# Fitting a minibinder to patatin

The surface our binder covered was a patch of helices, strands and loops on a rosid patatin, with nonpolar side chains flanked by charged ones. The binder was 64 residues long. Every structure and binding effect here was computed, and none was measured.

The target sequence: METHTLSDEINPSTYGERITVLSIDGGGIRGIIPGTILSFLESKLQELDGEHARIADYFDVIAGTSTGGLIAAMLTAPDDKKRPLYMAKDIIPFYLKHCPKIFPQSYGPIMEMNALRGPKYDGKYFRQLVRKILGARRLTETVTRVVIPTFDIQLLQPAVFSTFEAEIDASKDALLSDVCISASSAPIYFPAYHFKAKDSEGNDREFHLVDGE

The starting binder: DDDDDEDLPQIVIYFKKYPSVGDEKKEKLYNALKEIIEEAKDDDDDDELSKSLKSMIIIEIDDS

Co-folded model of the target and the binder:
Amino acid sequence: METHTLSDEINPSTYGERITVLSIDGGGIRGIIPGTILSFLESKLQELDGEHARIADYFDVIAGTSTGGLIAAMLTAPDDKKRPLYMAKDIIPFYLKHCPKIFPQSYGPIMEMNALRGPKYDGKYFRQLVRKILGARRLTETVTRVVIPTFDIQLLQPAVFSTFEAEIDASKDALLSDVCISASSAPIYFPAYHFKAKDSEGNDREFHLVDGE
Amino acid sequence: DDDDDEDLPQIVIYFKKYPSVGDEKKEKLYNALKEIIEEAKDDDDDDELSKSLKSMIIIEIDDS
């Protein structure tokens, strides 16, 4: 895919006739970097449209990989009035507060035994945290469309969770928390994540997911 | 050596043609992005943050 920087050759007035997609790369604690960029962008949009302007108001689709999926969910999770619950400026303080507990350091024999038995972190604090901040919100409830890729290690195929898929496949209308935990479960660092959903016929579906990258 | 990490894009913003009604918010998004990029080119200063910010944002515009 060829990339364009901003250019004088393209008439700005035609940008209103396009759909806009925001794609956020992940990277564990590196989520501070996209958080900084998005906070700055949101502040500029607020200068143009007022303090209530939010990133999600300007994008038809927000996609995120790995921890970028969590950022996408935070930008699009609804409050009781179906407005974005979080501001882009909330992302960095969230990471700074919680990263030491998500990625704790362990030394000595316990660290060596954990390294031999599987993933570097058990993921318990991370899962509890994501469930707390997202609650019972589902993919169909986001204020704009989201796309969060994962990978199913039992079926050995991609499992892409999106607002689009959730509207046509009830088993894909998952909790945002389940999707974000799954997308951030990079092998070596976290265990694969398992959860159940119901299809439109009431049958159980099981997901066995890792990071989609 | 550490510049490799700073040169990787962190977000990509796409403006894709689609049969849709125009929306002035898309123009405002473009103008905000233009302002951010132009501030990164503001002068000859060697601001490492400004150079890093420019390399971390890719804006892709579908002109077909």
């Amino acid at each position: 895919m060829e990339t364009h920087t901003l250019s004088d050759e393209i008439n700005p007035s035609t940008y209103g006739e396009r759909i806009t997609v925001l794609s956020i790369d992940g990277g564990g604690i590196r989520g501070i970097i996209p958080g900084t960029i998005l906070s700055f962008l949101e502040s500029k949009l607020q200068e143009l449209d007022g303090e209530h302007a939010r990133i999600a108001d300007y994008f038809d689709v927000i996609a995120g990989t790995s921890t970028g999926g969590l950022i996408a969910a935070m930008l699009t999770a609804p409050d009781d009035k179906k407005r974005p619950l979080y501001m882009a400026k909330d992302i960095i303080p969230f990471y700074l507060k919680h990263c030491p507990k998500i990625f704790p350091q362990s030394y000595g024999p316990i660290m060596e035994m954990n390294a031999l038995r599987g993933p570097k972190y058990d993921g318990k604090y991370f899962r509890q945290l994501v469930r707390k901040i997202l609650g019972a919100r589902r993919l169909t409830e986001t204020v704009t469309r989201v796309v969060i890729p994962t990978f199913d290690i039992q079926l050995l195929q991609p499992a892409v969770f999106s607002t689009f898929e959730a509207e046509i496949d009830a088993s894909k209308d998952a909790l945002l928390s389940d999707v974000c935990i799954s997308a951030s479960s990079a092998p070596i660092y976290f265990p694969a994540y398992h959860f159940k959903a119901k299809d439109s016929e009431g049958n159980d579906r099981e997901f066995h997911l890792v990071d989609g990258e | 050596d550490d510049d490799d990490d700073e040169d990787l894009p962190q977000i990509v913003i796409y403006f894709k043609k689609y049969p849709s009604v125009g929306d002035e918010k898309k123009e405002k998004l473009y103008n905000a992005l233009k302002e951010i990029i132009e501030e990164a080119k503001d002068d000859d200063d060697d601001d490492e943050l400004s150079k890093s910010l420019k390399s971390m944002i890719i804006i892709e515009i579908d002109d077909s």

Each round mutated the parent sequence, meaning the best binder so far. Mutated positions always belong to the binder, and the residues they touch belong to the target.

## Round 1

We begin with F to Y at position 15 and D to E at 23. The strand phenylalanine had rested on target Y15, R18 and T20, while the loop aspartate hydrogen-bonded to G16, backbone to backbone. The predicted verdict was essentially unchanged binding, so the parent stayed. The pose shifted, however, with the tyrosine meeting F164 and the glutamate forming a salt bridge with R18.

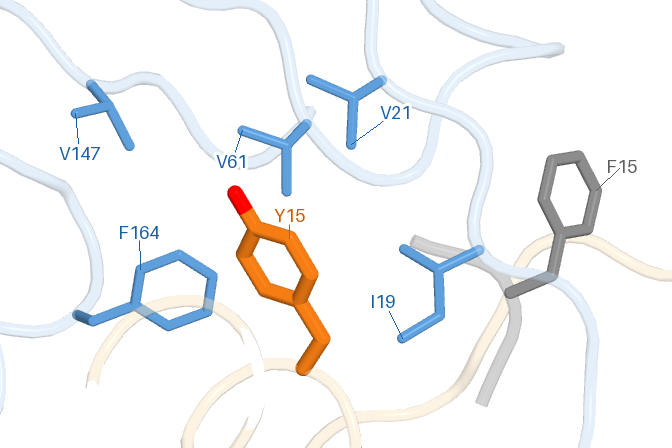
F to Y at position 15 near target I19, V21 and F164, with the old side chain gray (overlaid on the new pose), the new one orange and target residues blue. Each close-up shows one of several predicted models, with close polar atoms joined by dashes; the text follows the consensus of the predictions, so the two can differ.

## Round 2

Next came Y to F at position 14, F to L at 15, K to Y at 26 and L to M at 29. The strand pair had touched V21 and T20, among others. In the first helix, the lysine paired with D60 and the leucine contacted T20, L41, Y58 and F59. Following these mutations, the complex showed impaired predicted binding. No reliable pose emerged, leaving the cause open.

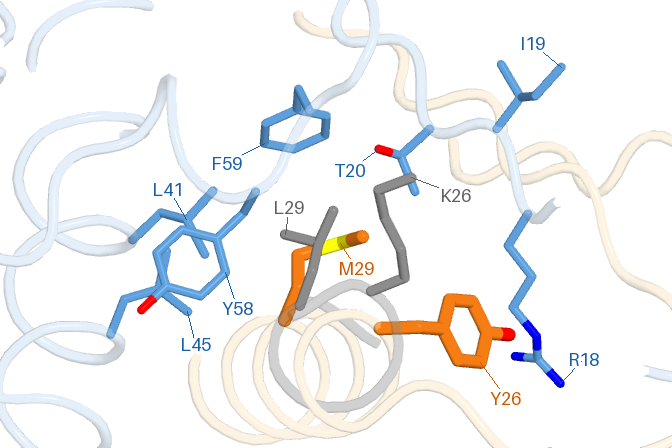
L to M at 29 and K to Y at 26, near target T20, Y58 and F59.

## Round 3

D to Y at position 23 came with I to V at 61, whose strand isoleucine had touched target I10 and Y15. Carrying both, the binder was predicted to bind less well than its parent. Its placement was too uncertain to explain why.

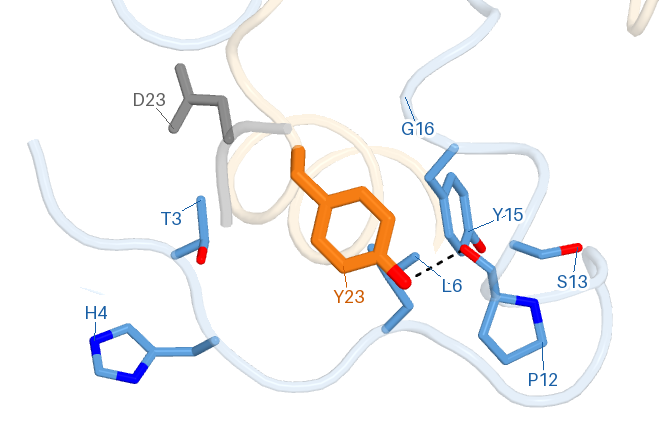
D to Y at 23, near target S13, Y15 and G16.

## Round 4

We turn to K to S at position 16, a loop residue backbone-bonded to I19, and A to L at 32, a helix residue touching L45. The model output was improved binding, and this became the parent sequence. Serine added hydrogen bonds to the E17 and I19 backbones, while leucine reached L41, K44 and L45. Either may have outweighed the contacts lost to target Y15 and G16.

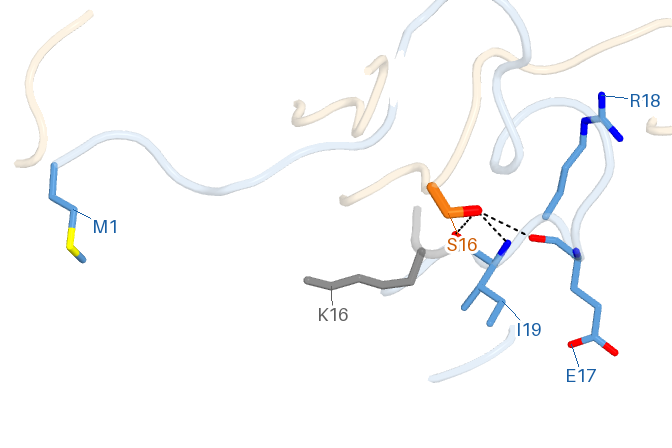
K to S at 16, near target E17, R18 and I19.

## Round 5

Here we had F to L at position 15, then touching T20, and L to F at 32, lying against L41, K44 and L45. Predicted affinity came out about even, and the parent stayed. The new leucine touched R18 and T20, and the phenylalanine kept L41 and K44, suggesting some latitude in nonpolar shape.

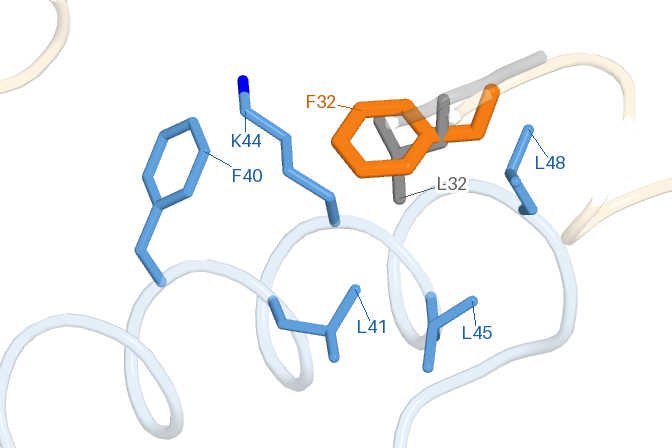
L to F at 32, near target L41, K44 and L45.

## Round 6

P to N at position 9 replaced a loop proline resting on R30 and P34, while S to Q at 64 changed a terminus without stable contacts. The computed verdict was little change, and neither was kept. Asparagine only grazed D25 and glutamine stayed free, so the proline's contacts seemed dispensable.

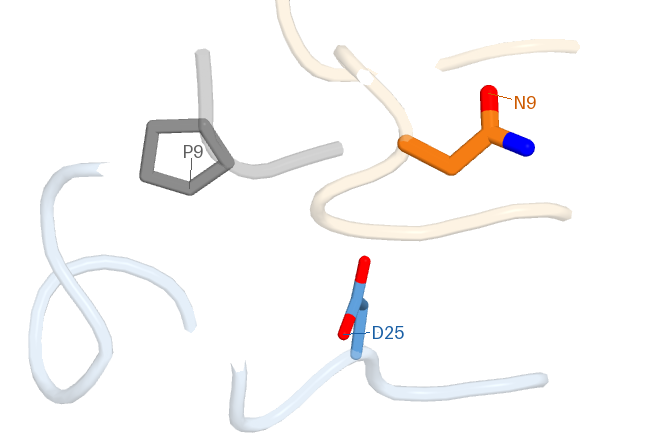
P to N at 9, near target D25.

## Round 7

This round combined P to R at position 9, V to I at 12, D to E at 23 and L to A at 33. Besides the proline's contacts, valine had backbone-bonded to S23, aspartate had grazed R18, and leucine had brushed L41. Following these mutations, modelled binding was about the same, and the parent stayed. In a different pose, only the glutamate among them held a steady contact, a salt bridge to R18.

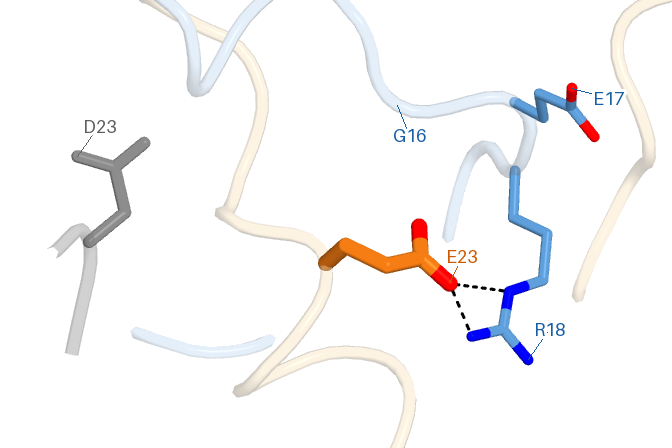
D to E at 23, near target G16, E17 and R18.

## Round 8

Now consider I to V at position 11, on the strand against P34, I37 and L38, and M to N at 56, in a loop against I33 and I37. Carrying these, the binder improved in predicted binding and became the parent. Valine kept P34 and I37, and asparagine kept I33. Binder L49 and S52 gained T36 and I37, respectively, so smaller side chains may have let the second helix settle in.

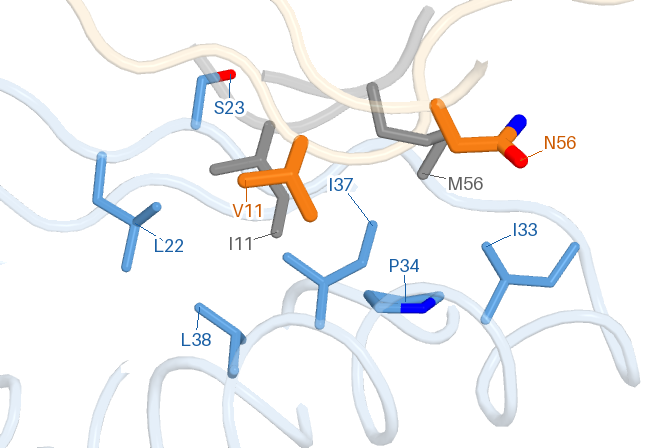
I to V at 11 and M to N at 56, near target I33, P34 and I37.

## Round 9

K to F at position 26 replaced the lysine touching T20 and paired with D60, while E to N at 48 altered a helix residue without steady contacts. The model output was severely impaired binding. Phenylalanine lay against R18, and asparagine remained uninvolved. Losing the salt bridge was a plausible cause, though binder I13 and L29 also lost packing.

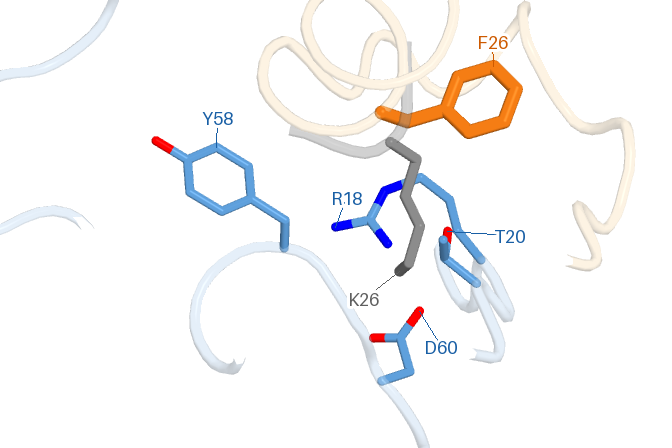
K to F at 26, near target R18, T20 and D60.

## Round 10

Two helix leucines changed: L to M at position 33, against L41, and L to W at 49, against T36 and F40. Predicted affinity came out behind the parent's. Methionine scarcely reached L41, and although tryptophan added I37, binder I13, L29 and L53 lost contacts. The bulky ring may have displaced its neighbours.

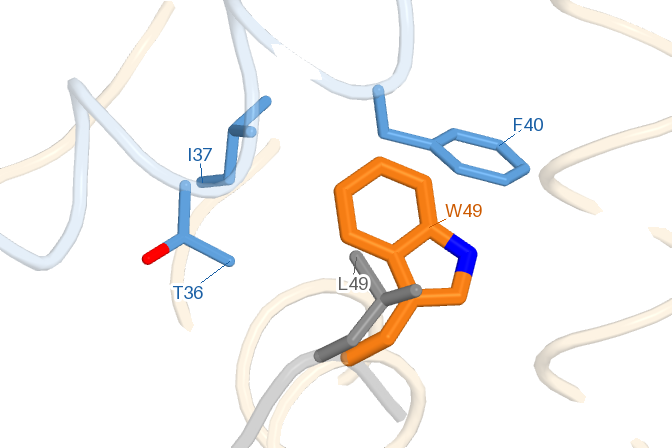
L to W at 49, near target T36, I37 and F40.

## Round 11

P to G at position 9, then just grazing D25, accompanied E to D at the noncontacting position 48. The predicted verdict was roughly unchanged binding, so the parent stayed. Glycine brushed D25, G26, I33 and P34, and aspartate found no partner, consistent with both positions being peripheral.

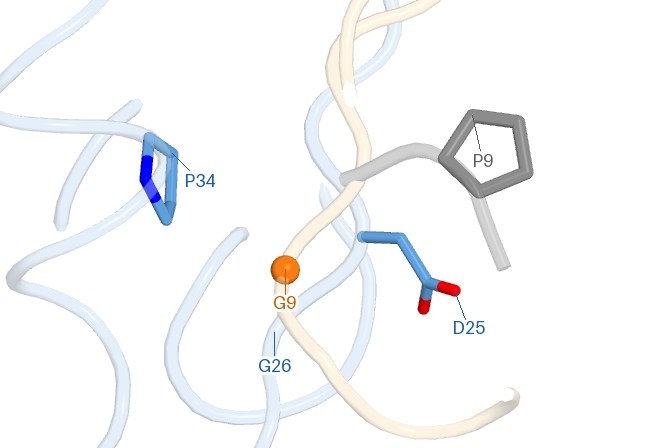
P to G at 9, near target D25, G26 and P34.

## Round 12

Next were I to L at position 13, on the strand against L22 and F59, and L to K at 49, against T36 and F40. Following these mutations, predicted binding fell sharply, with no dependable pose. Reshaping the strand side chain or putting charge on a nonpolar patch could each have been responsible.

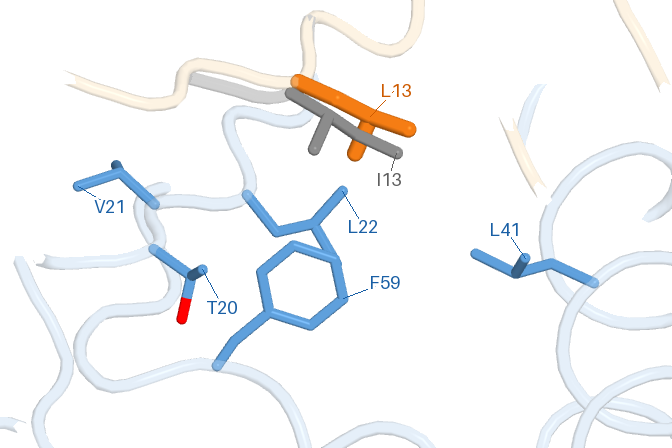
I to L at 13, near target L22, L41 and F59.

## Round 13

D to E at position 4 changed a loop residue skimming R30, and L to Y at 29 changed one nestled against L41, Y58 and F59. Carrying both, the binder was greatly impaired in modelled binding. Glutamate held no steady contact, tyrosine kept only Y58, and binder I13 lost L22. The ring was probably too large for this spot.

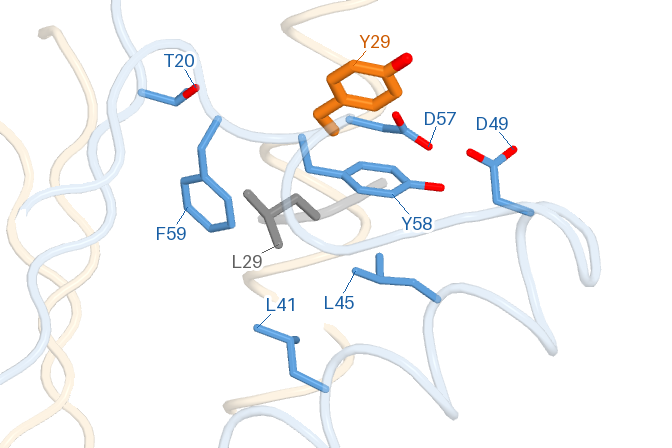
L to Y at 29, near target L41, Y58 and F59.

## Round 14

L to G at position 8 replaced a loop residue with no stable partner. Q to K at 10 replaced one that backbone-bonded to D25 and touched I33 and P34. The model output was improved binding, giving a new parent. Glycine grazed R30 and I33, lysine added hydrogen bonding with D25, and binder P9 gained I33. Loop flexibility or positive charge near D25 may have helped.

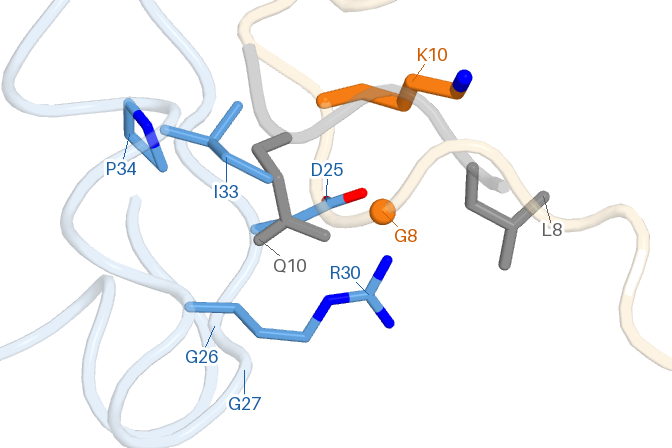
Q to K at 10 and L to G at 8, near target D25, R30 and I33.

## Round 15

K to Q at position 10 reversed the mutation beside D25, alongside I to T at 13, against L22 and F59. Predicted affinity came out far behind. The pose changed, with glutamine skimming T5 and threonine holding nothing steadily. Since earlier parents had tolerated glutamine, the smaller, polar threonine was the likelier cause.

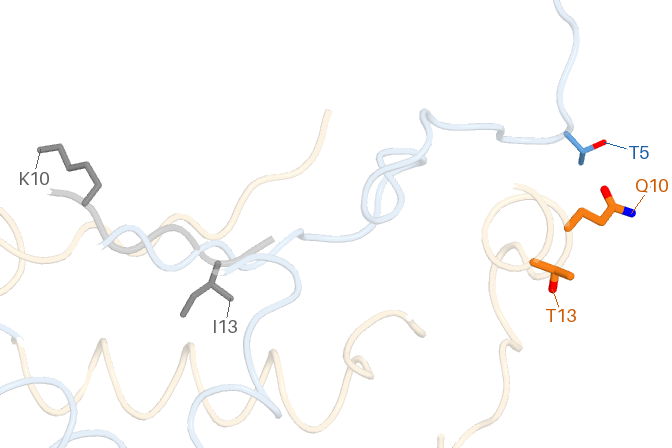
I to T at 13 and K to Q at 10, with target T5.

## Round 16

V to A at position 12, backbone-bonded to S23, came with I to L at 36, a helix residue against F40. The computed verdict was reduced binding. Both contacts survived, but binder L33, L49 and F57's predecessor, I57, lost packing, perhaps because alanine supports a strand less well or leucine shifted the helix.

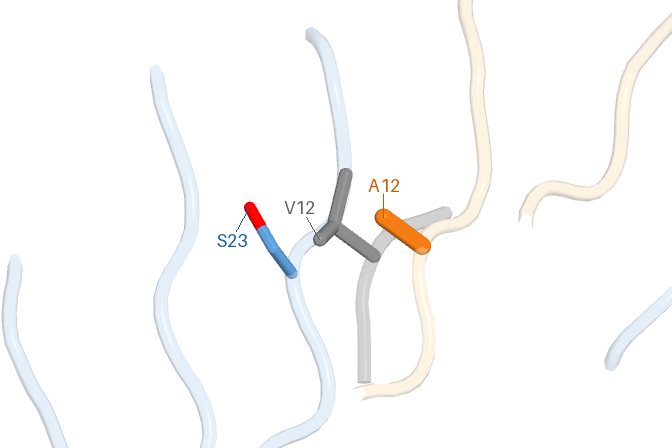
V to A at 12, near target S23.

## Round 17

This round brought Y to P at position 18, S to K at 20, D to E at 23 and I to F at 57. The loop trio had all contacted R18, the tyrosine also touched H4, and the strand isoleucine lay on I37. Following these mutations, predicted binding improved, and the variant became the parent. Proline kept the backbone bond to R18, lysine lay against it despite their like charges, and phenylalanine retained I37. Glutamate's salt bridge to R18 may have contributed, but it had also appeared in rounds 1 and 7 without a gain.

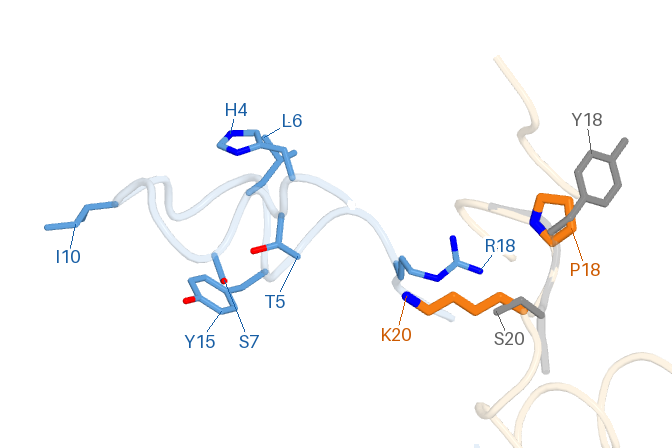
Y to P at 18 and S to K at 20, near target H4, Y15 and R18.

## Round 18

Here we had D to Y at position 5, P to M at 9, K to L at 26 and L to Y at 32. Aspartate had grazed R30, proline had touched D25, R30, I33 and P34, lysine had paired with D60, and leucine had covered K44, L45 and L48. Carrying these, the binder was predicted to bind far worse. No trustworthy pose emerged, though removing the D60 partner again was one suspect.

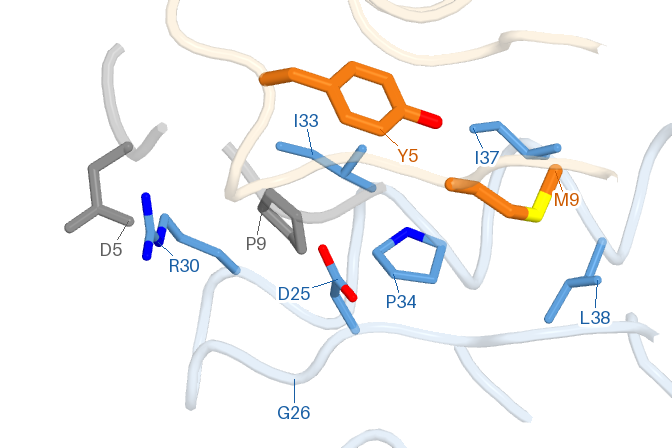
P to M at 9 and D to Y at 5, overlaid on the parent's pose near target R30, I33 and P34.

## What this surface asks of a binder

The best design came from round 17 and included the mutations of rounds 4, 8 and 14. Its predicted binding was far better than the start's, with a confidently modelled interface.

Its sequence: DDDDDEDGPKVVIYFSKPPKVGEEKKEKLYNLLKEIIEEAKDDDDDDELSKSLKSNFIIEIDDS

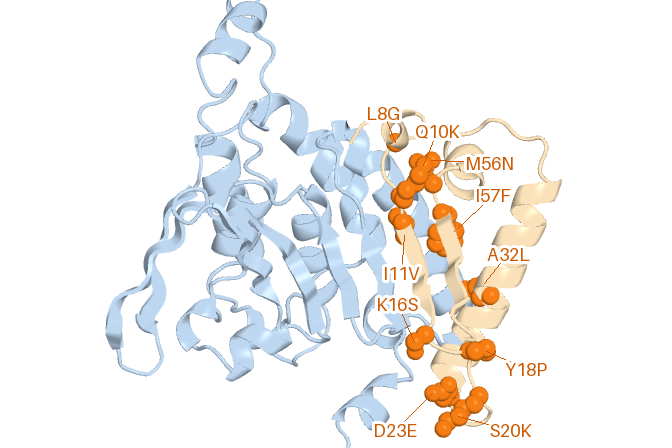
The whole final complex, with the target pale blue, the binder pale orange and side chains differing from the start as orange spheres.

The predictions favored a binder strand whose backbone paired with target V21 and S23, extended by loop bonds to I19 and D25. Medium-sized aliphatic side chains carried the core: binder V11 on P34 and I37, I13 on L22 and F59, L29 on Y58 and F59, L32 on L45 and L48, and L49 on T36 and F40.

Around that core, the favored design had a small polar residue at 16, lysine at 10 beside D25, lysine at 26 opposite D60 and glutamate at 23 facing R18. Since mutations always came in groups, these individual roles remained inferences.

The predictions argued against replacing binder I13 or K26, putting tyrosine at 29, or putting bulk or charge at 49. Positions 9, 48 and 64 appeared more forgiving.